Mutating a nanobody against a DsbD N-terminal domain-containing protein

The target was the thiol:disulfide interchange protein DsbD N-terminal domain-containing protein from Bacteroidota, possibly one domain of it: MIFRYVCIIFSVLHAIGQTPVLWKASTQYLNSNHALTFTFEAEIAPGWHMYSQHLKADGPVPTHFDFSKCPGFIALTGLPEEIGIQREFVPAFGDTLLVFHNRARFIQSATASVLKPFSFDVAIDYMLCNERMCLPPKTEIVHVKSPVK

The starting nanobody, numbered sequentially along its chain, was: QVQLVESGGGSVQAGGSLRLSCAASGKTSSLLTVGWFRQAPGKEREGVAALLRFIPFRYYADSVKGRFTVSLDNAKNTVYLQMNSLKPEDTALYYCAAATELLLDAGIAEYYDYWGQGTQVTVSA

Here is the predicted structure of the unmutated complex.
């Protein structure tokens, strides 16, 4: 019974050939409206994992956010906070790494010096691996905008 | 569409060094993993070392760690295997292999798409 369901799922995933991740971005003003957060969320397919922004240089490609298009009236506060990170021994690298399974959330705090509509792109560099292989490093462009009134 | 040519094999006394070269030609831009394998007479082929494109990850078999180093010369499309402190048990036919995937299990021969003809390494006691 269980083995039949597993075989069907694998066959469908290979037939589609889709990248095993979906990215979303959202913006939320906090109570003061001058403080805000940008949330970036990756839904990661079973069996795959993604890496923390904070890895050693000798390992897989860490996740990296390029905010260079962020408007000047928005000041970023620190680095994105990582939600759902796990410490895990990864045999292929012979080390304990910081990884995400299933879902990765990155929360960037910011402040706006003026309250006006905005829209910009954020480039996200990342790498996905499973037990056997990695996909080549990829860049996802996500669109960030002010919340709708 | 990809050709791999090994060179640099030969005979050496135990404790000596050799440097193997693997020159790649053809559609090399599709290659994401390059590995070295070896096969001694009567034994199964085994992974020795490998390098991956895009990340500084290097695979080494436990038997060669600290003695062998794999490296890449992009300008020449050539991968090297520097073999130091050679032992008689390193005697084997050495193959270069390449794959179009970034292999984490880089010592598994079945995952490699292209193979060279091999170069003999003989280490005498």
């Amino acid at each position: 019974m269980i083995f039949r369901y597993v075989c069907i799922i694998f066959s469908v995933l290979h037939a589609i050939g889709q990248t095993p991740v979906l990215w979303k971005a959202s913006t939320q003003y906090l109570n003061s409206n001058h403080a805000l957060t940008f949330t970036f969320e990756a839904e990661i397919a079973p069996g795959w994992h993604m890496y923390s922004q904070h890895l050693k240089a000798d390992g897989p490609v860490p996740t990296h956010f390029d905010f260079s298009k962020c408007p000047g009236f928005i000041a970023l506060t620190g680095l994105p906070e990582e939600i759902g990170i796990q410490r895990e021994f990864v045999p292929a690298f012979g080390d304990t790494l910081l990884v995400f399974h299933n879902r990765a959330r990155f929360i960037q705090s910011a402040t706006a010096s003026v309250l006006k509509p905005f829209s910009f792109d954020v480039a996200i560099d990342y790498m996905l691996c499973n037990e056997r292989m990695c996909l080549p490093p990829k860049t996802e462009i996500v669109h960030v905008k002010s919340p709708v009134k | 569409q990809v050709q791999l040519v090994e060179s640099g094999g030969g005979s050496v006394q135990a404790g000596g060094s050799l440097r193997l070269s693997c020159a790649a030609s053809g559609k090399t831009s599709s290659l994401l993993t390059v590995g070295w394998f070896r096969q001694a007479p009567g034994k199964e082929r085994e992974g020795v070392a490998a390098l991956l494109r895009f990340i500084p990850f290097r695979y080494y078999a436990d038997s060669v760690k600290g003695r062998f180093t794999v490296s890449l010369d992009n300008a020449k499309n050539t991968v090297y295997l520097q073999m130091n402190s050679l032992k008689p048990e390193d005697t084997a036919l050495y193959y270069c292999a390449a794959a179009t995937e970034l292999l984490l299990d880089a010592g598994i021969a079945e995952y490699y798409d292209y193979w060279g003809q091999g170069t003999q390494v003989t280490v005498s006691a």

All structures and binding effects were predicted by computation rather than measured.

1. F57I/L104N was predicted to strongly disfavor binding relative to the starting design, the current lead. Binder F57 (CDR2) and L104 (CDR3) had both rested against target A92 and F93, with L104 also reaching R132, M133 and C134. The variant could not be placed reliably, perhaps because polar asparagine suited this largely nonpolar patch poorly.

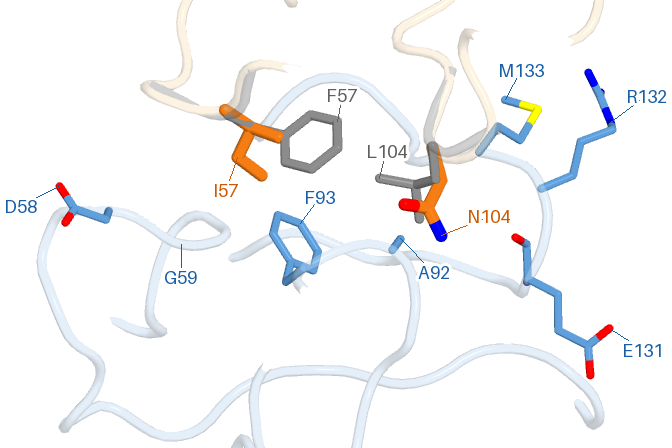
F57I/L104N overlaid on the earlier pose near target A92, F93 and R132, with old side chains gray, new ones orange and target residues blue. These views use one predicted model apiece and draw its polar contacts as dashes; the text goes by what most predictions agree on, which may be fewer bonds.

2. Under I55T/Y111L, the modelled interface became much weaker, with no dependable binding geometry. Binder I55 (CDR2) had contacted target P60, F93 and M127, while Y111 (CDR3) lay against target R132. Both replacements offered less nonpolar surface, and either could have been responsible.

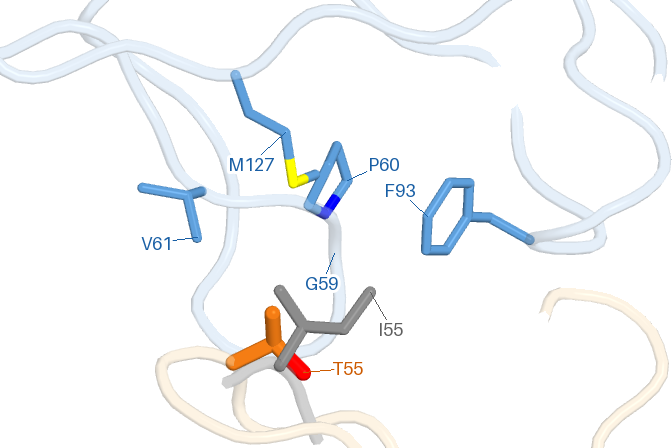
I55T near target P60, F93 and M127.

3. Swapping in F54L/L104T gave a far weaker predicted binder, with no clear pose. Binder F54 (CDR2) had leaned on target P136 and P137. Leucine kept that position hydrophobic, whereas short, polar threonine probably could not span the surface L104 had covered.

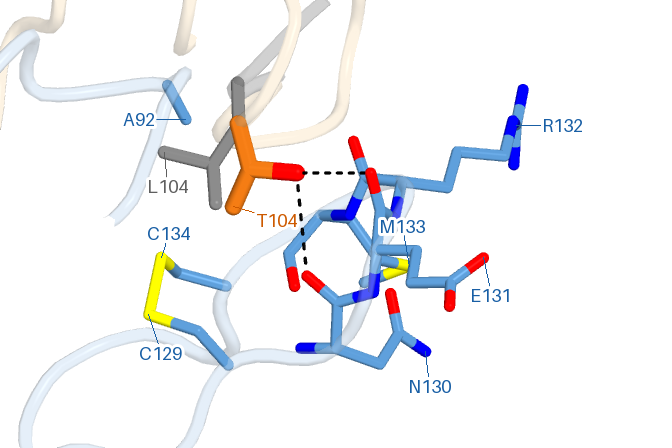
L104T near target A92, R132, M133 and C134.

4. P56G/F57Y disfavored predicted binding. Binder P56 had sat against target D58, but glycine only grazed D58 and G59. Y57 preserved the contacts with target A92 and F93, so the cost may have come from a looser CDR2 or from the added hydroxyl.

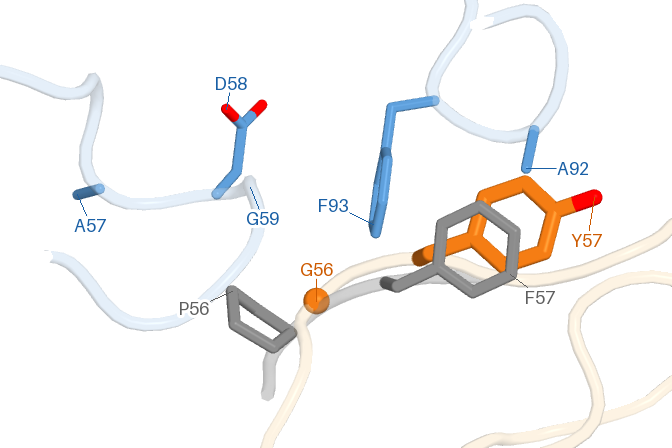
P56G/F57Y near target D58, G59, A92 and F93.

5. With I55L/L104F, the computed interface became much weaker, and no trustworthy pose emerged. Both binder positions had touched target F93, and both stayed hydrophobic. This suggested that side-chain shape mattered at one or both, beyond simple greasiness.

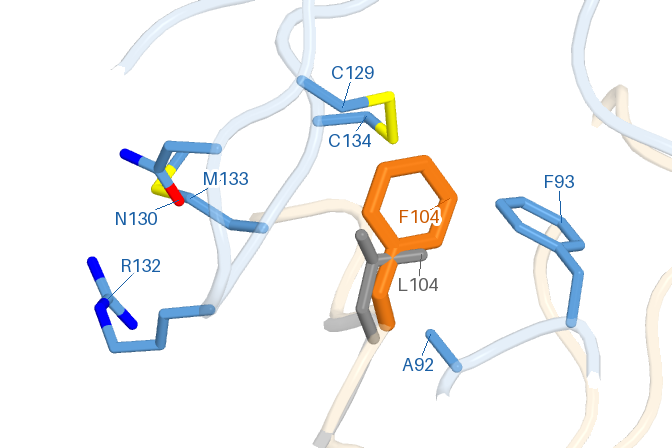
L104F overlaid on the earlier pose near target A92, F93 and C134.

6. Introducing L104R/D105Y left a far weaker predicted binder that could not be positioned reliably. Binder D105 had only brushed target E131 and R132. L104 had much more to lose, and arginine would have brought positive charge into a nonpolar site beside target R132.

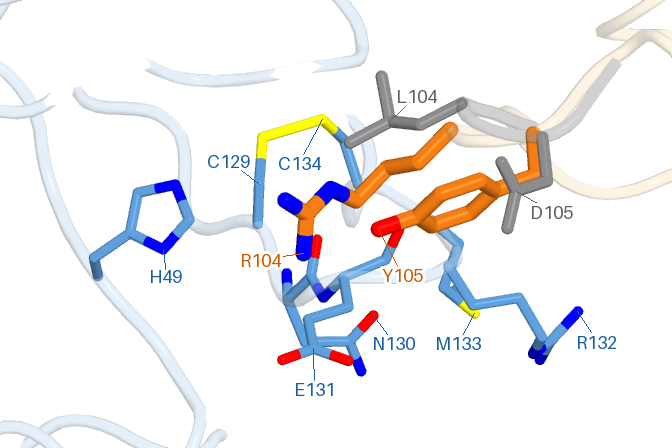
L104R/D105Y overlaid on the earlier pose near target E131, R132 and M133.

7. L102P/Y111V was predicted to disfavor binding heavily, leaving the pose uncertain. Binder L102 (CDR3) had touched target C134 and shared a backbone hydrogen bond with it. Proline lacks an amide hydrogen and restricts the backbone, so it may have disrupted that pairing, while valine removed the ring beside target R132.

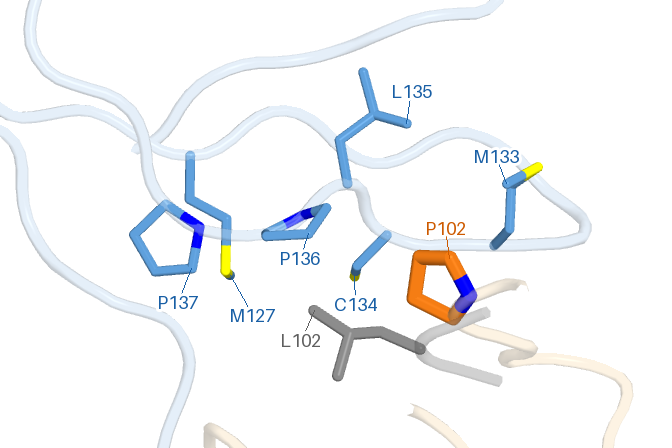
L102P near target C134, L135 and P136.

8. Under L32R/Y111W, the predicted interface became far weaker, without a credible pose. Binder L32 (CDR1) had made only glancing contact with target P136. Either the new charge there or the bulkier ring beside target R132 might have been hard to accommodate.

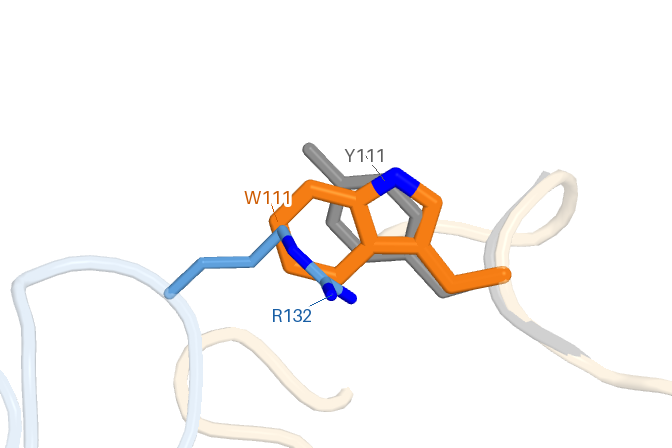
Y111W overlaid on the earlier pose beside target R132.

9. Swapping in F54G/E101D produced a much weaker modelled binder with no settled placement. Binder E101 (CDR3) had formed a salt bridge with target R132 and contacted M133. Aspartate kept the charge but shortened its reach, and glycine left no side chain to cover target P136 and P137.

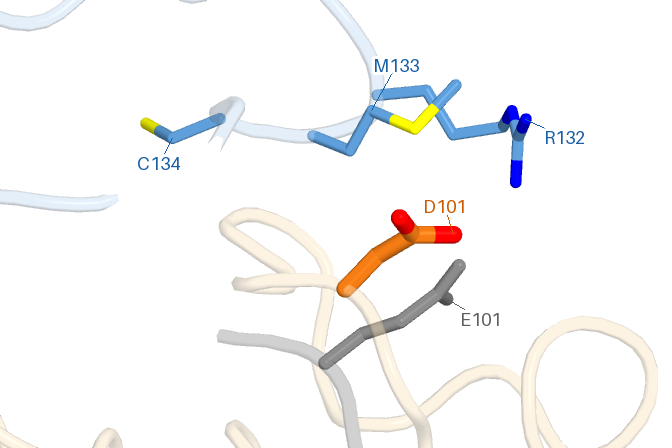
E101D near target R132, M133 and C134.

10. I55S/Y111K greatly disfavored predicted binding, and the pose was again unresolved. Serine offered little to target P60, F93 and M127, and lysine might have been repelled by target R132. The starting design remained the current lead.

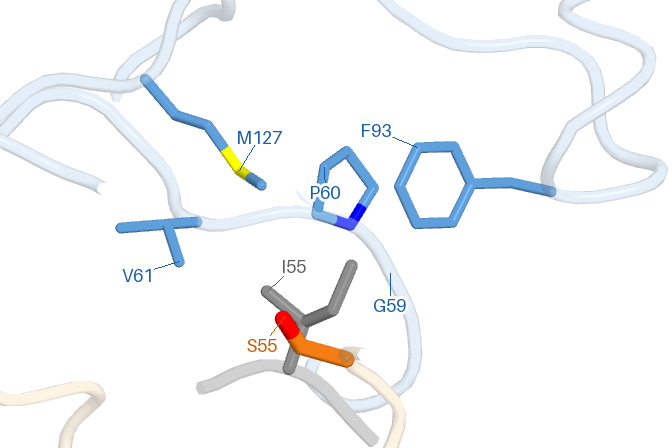
I55S near target P60, F93 and M127.

11. Under F54Y/D105Q, the modelled interface became stronger, and this variant became the current lead. Binder Y54 retained the contacts with target P136 and P137. Q105 settled against target R132, where D105 had hardly made contact. Glutamine's extra length plausibly helped, though the two mutations were not tested separately.

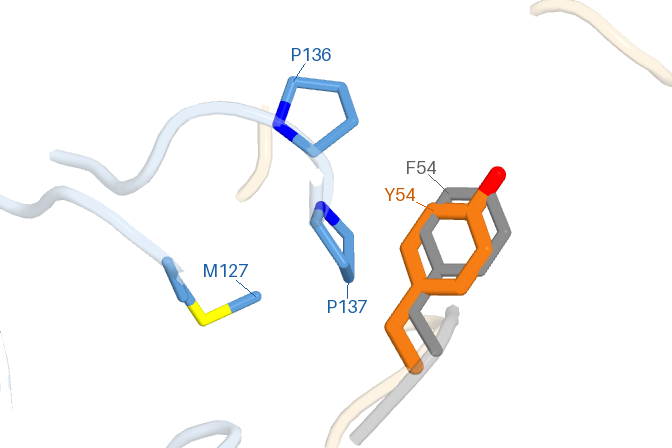
F54Y near target M127, P136 and P137.

12. Adding L32F/Y111N gave a weaker predicted binder than the current lead. Binder F32 made fuller contact with target P136 than leucine had, but N111 almost lost touch with target R132. Tyrosine's broad face against the arginine may have been worth more than the new contact.

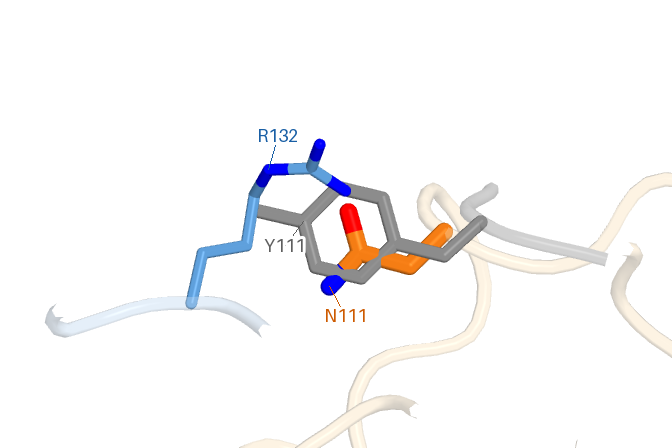
Y111N beside target R132.

13. I55M/F57Y was predicted to disfavor binding. Binder M55 kept target F93 and M127, lost P60, and reached G59 and C134. Y57 still touched target F93 and traded its packing against A92 for a hydrogen bond to that residue's backbone. These contacts did not readily explain the decline.

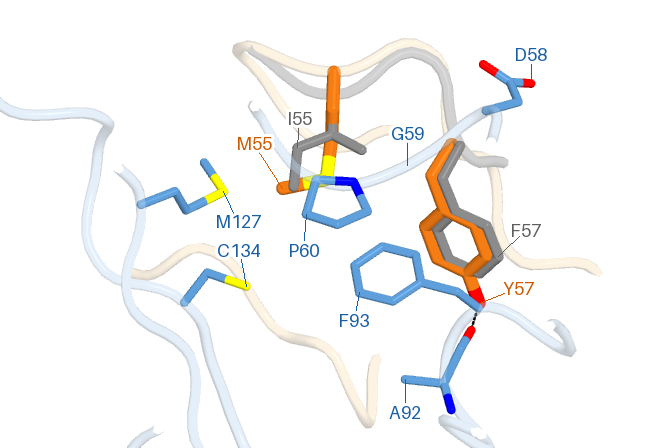
I55M/F57Y near target G59, A92, F93, M127 and C134.

14. With Y54L/L102M, the computed interface became stronger, making this the current lead. Binder L54 still covered target P136 and P137. M102 kept its contact and backbone hydrogen bond with target C134 while also reaching both prolines, a likely benefit of its longer, flexible chain. Leucine's acceptance at 54 also pointed to L104T as the likelier problem in variant 3.

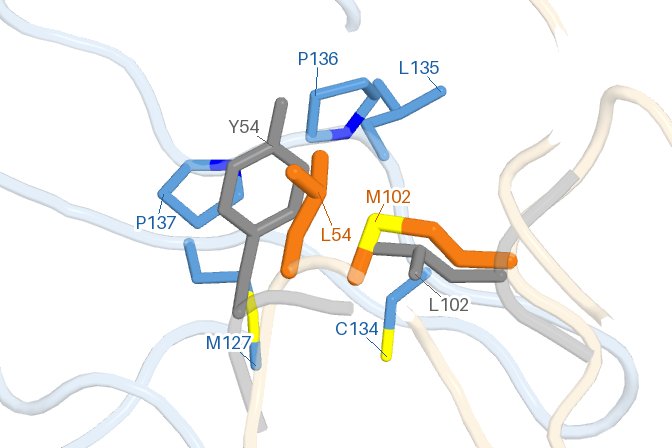
Y54L/L102M near target C134, P136 and P137.

15. Swapping in L103V/Y111F yielded a far weaker predicted binder. Binder L103 had skimmed target R132 and M133, and valine skimmed only R132. F111 still lay against R132, but binder M102 lost contact with target P136. Such small changes hardly accounted for the drop, although the missing hydroxyl or a shift in CDR3 might have contributed.

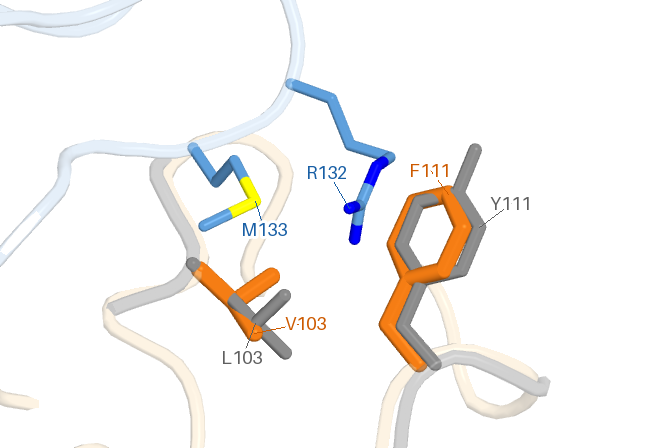
L103V/Y111F near target R132 and M133.

16. V34L/P56R favored predicted binding and was carried forward as the current lead. Binder R56 kept proline's contact with target D58 and added a salt bridge to it. Binder position 34 (CDR1) had no consistent target contact before or after, so the charge pairing was the likelier explanation, though an indirect effect of L34 remained possible.

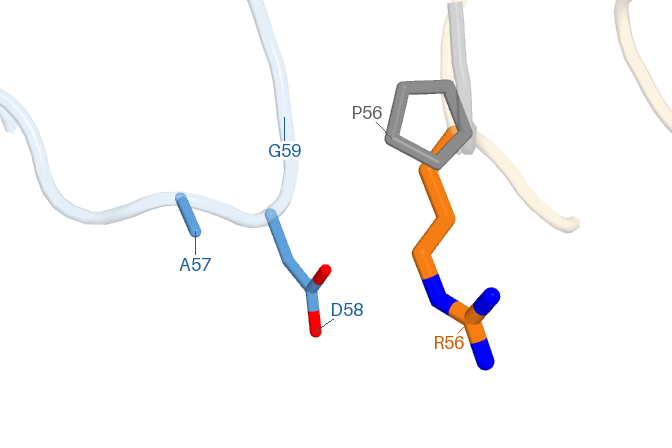
P56R near target A57, D58 and G59.

17. Under R56N/Q105Y, the modelled interface became much weaker. Binder N56 gave up the salt bridge with target D58 and formed a backbone hydrogen bond with G59. In the current lead, Q105 had both touched target R132 and bonded to it backbone to backbone, whereas Y105 contacted target A92 instead. Binder I55 and F57 gained target G59, and F57 lost A92. The new contacts apparently could not replace those with D58 and R132.

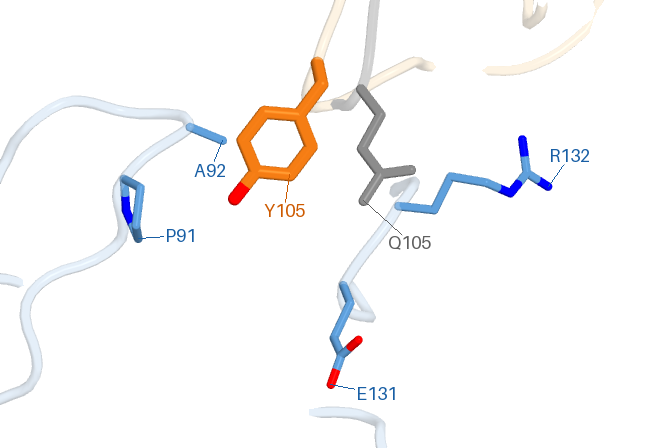
Q105Y near target P91, A92, E131 and R132.

The best design was variant 16, which carried V34L/F54L/P56R/L102M/D105Q relative to the start. It had a confidently modelled interface and was predicted to bind far better than the starting nanobody: QVQLVESGGGSVQAGGSLRLSCAASGKTSSLLTLGWFRQAPGKEREGVAALLRLIRFRYYADSVKGRFTVSLDNAKNTVYLQMNSLKPEDTALYYCAAATEMLLQAGIAEYYDYWGQGTQVTVSA

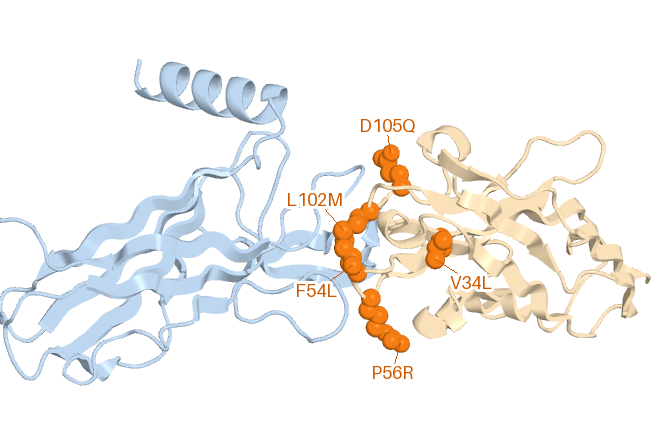
The whole final complex, with the target pale blue, the binder pale orange and side chains differing from the start as orange spheres.

The predictions favored a hydrophobic center with well-matched charges around it. In the binder, L104 covered target A92, F93, C129 and R132 through C134, with I55 against F93 and M127, and F57 against A92 and F93. Target P136 and P137 suited leucine or an aromatic ring at binder position 54. Beside it, the favored M102 reached P136 while preserving the backbone bond to C134.

Target D58 was best served by a positive partner, binder R56. Target R132 was held by a salt bridge from binder E101, the ring of Y111, and backbone bonds from L104 and Q105.

Every variant that replaced binder I55, F57, E101, L104 or Y111 was predicted to bind worse, even with conservative substitutions. Because mutations always came in pairs, no single one was shown to be the cause. The predictions nevertheless favored keeping those residues and avoiding polar groups at 55 and 104, glycine at 54 or 56, proline at 102 and tyrosine at 105.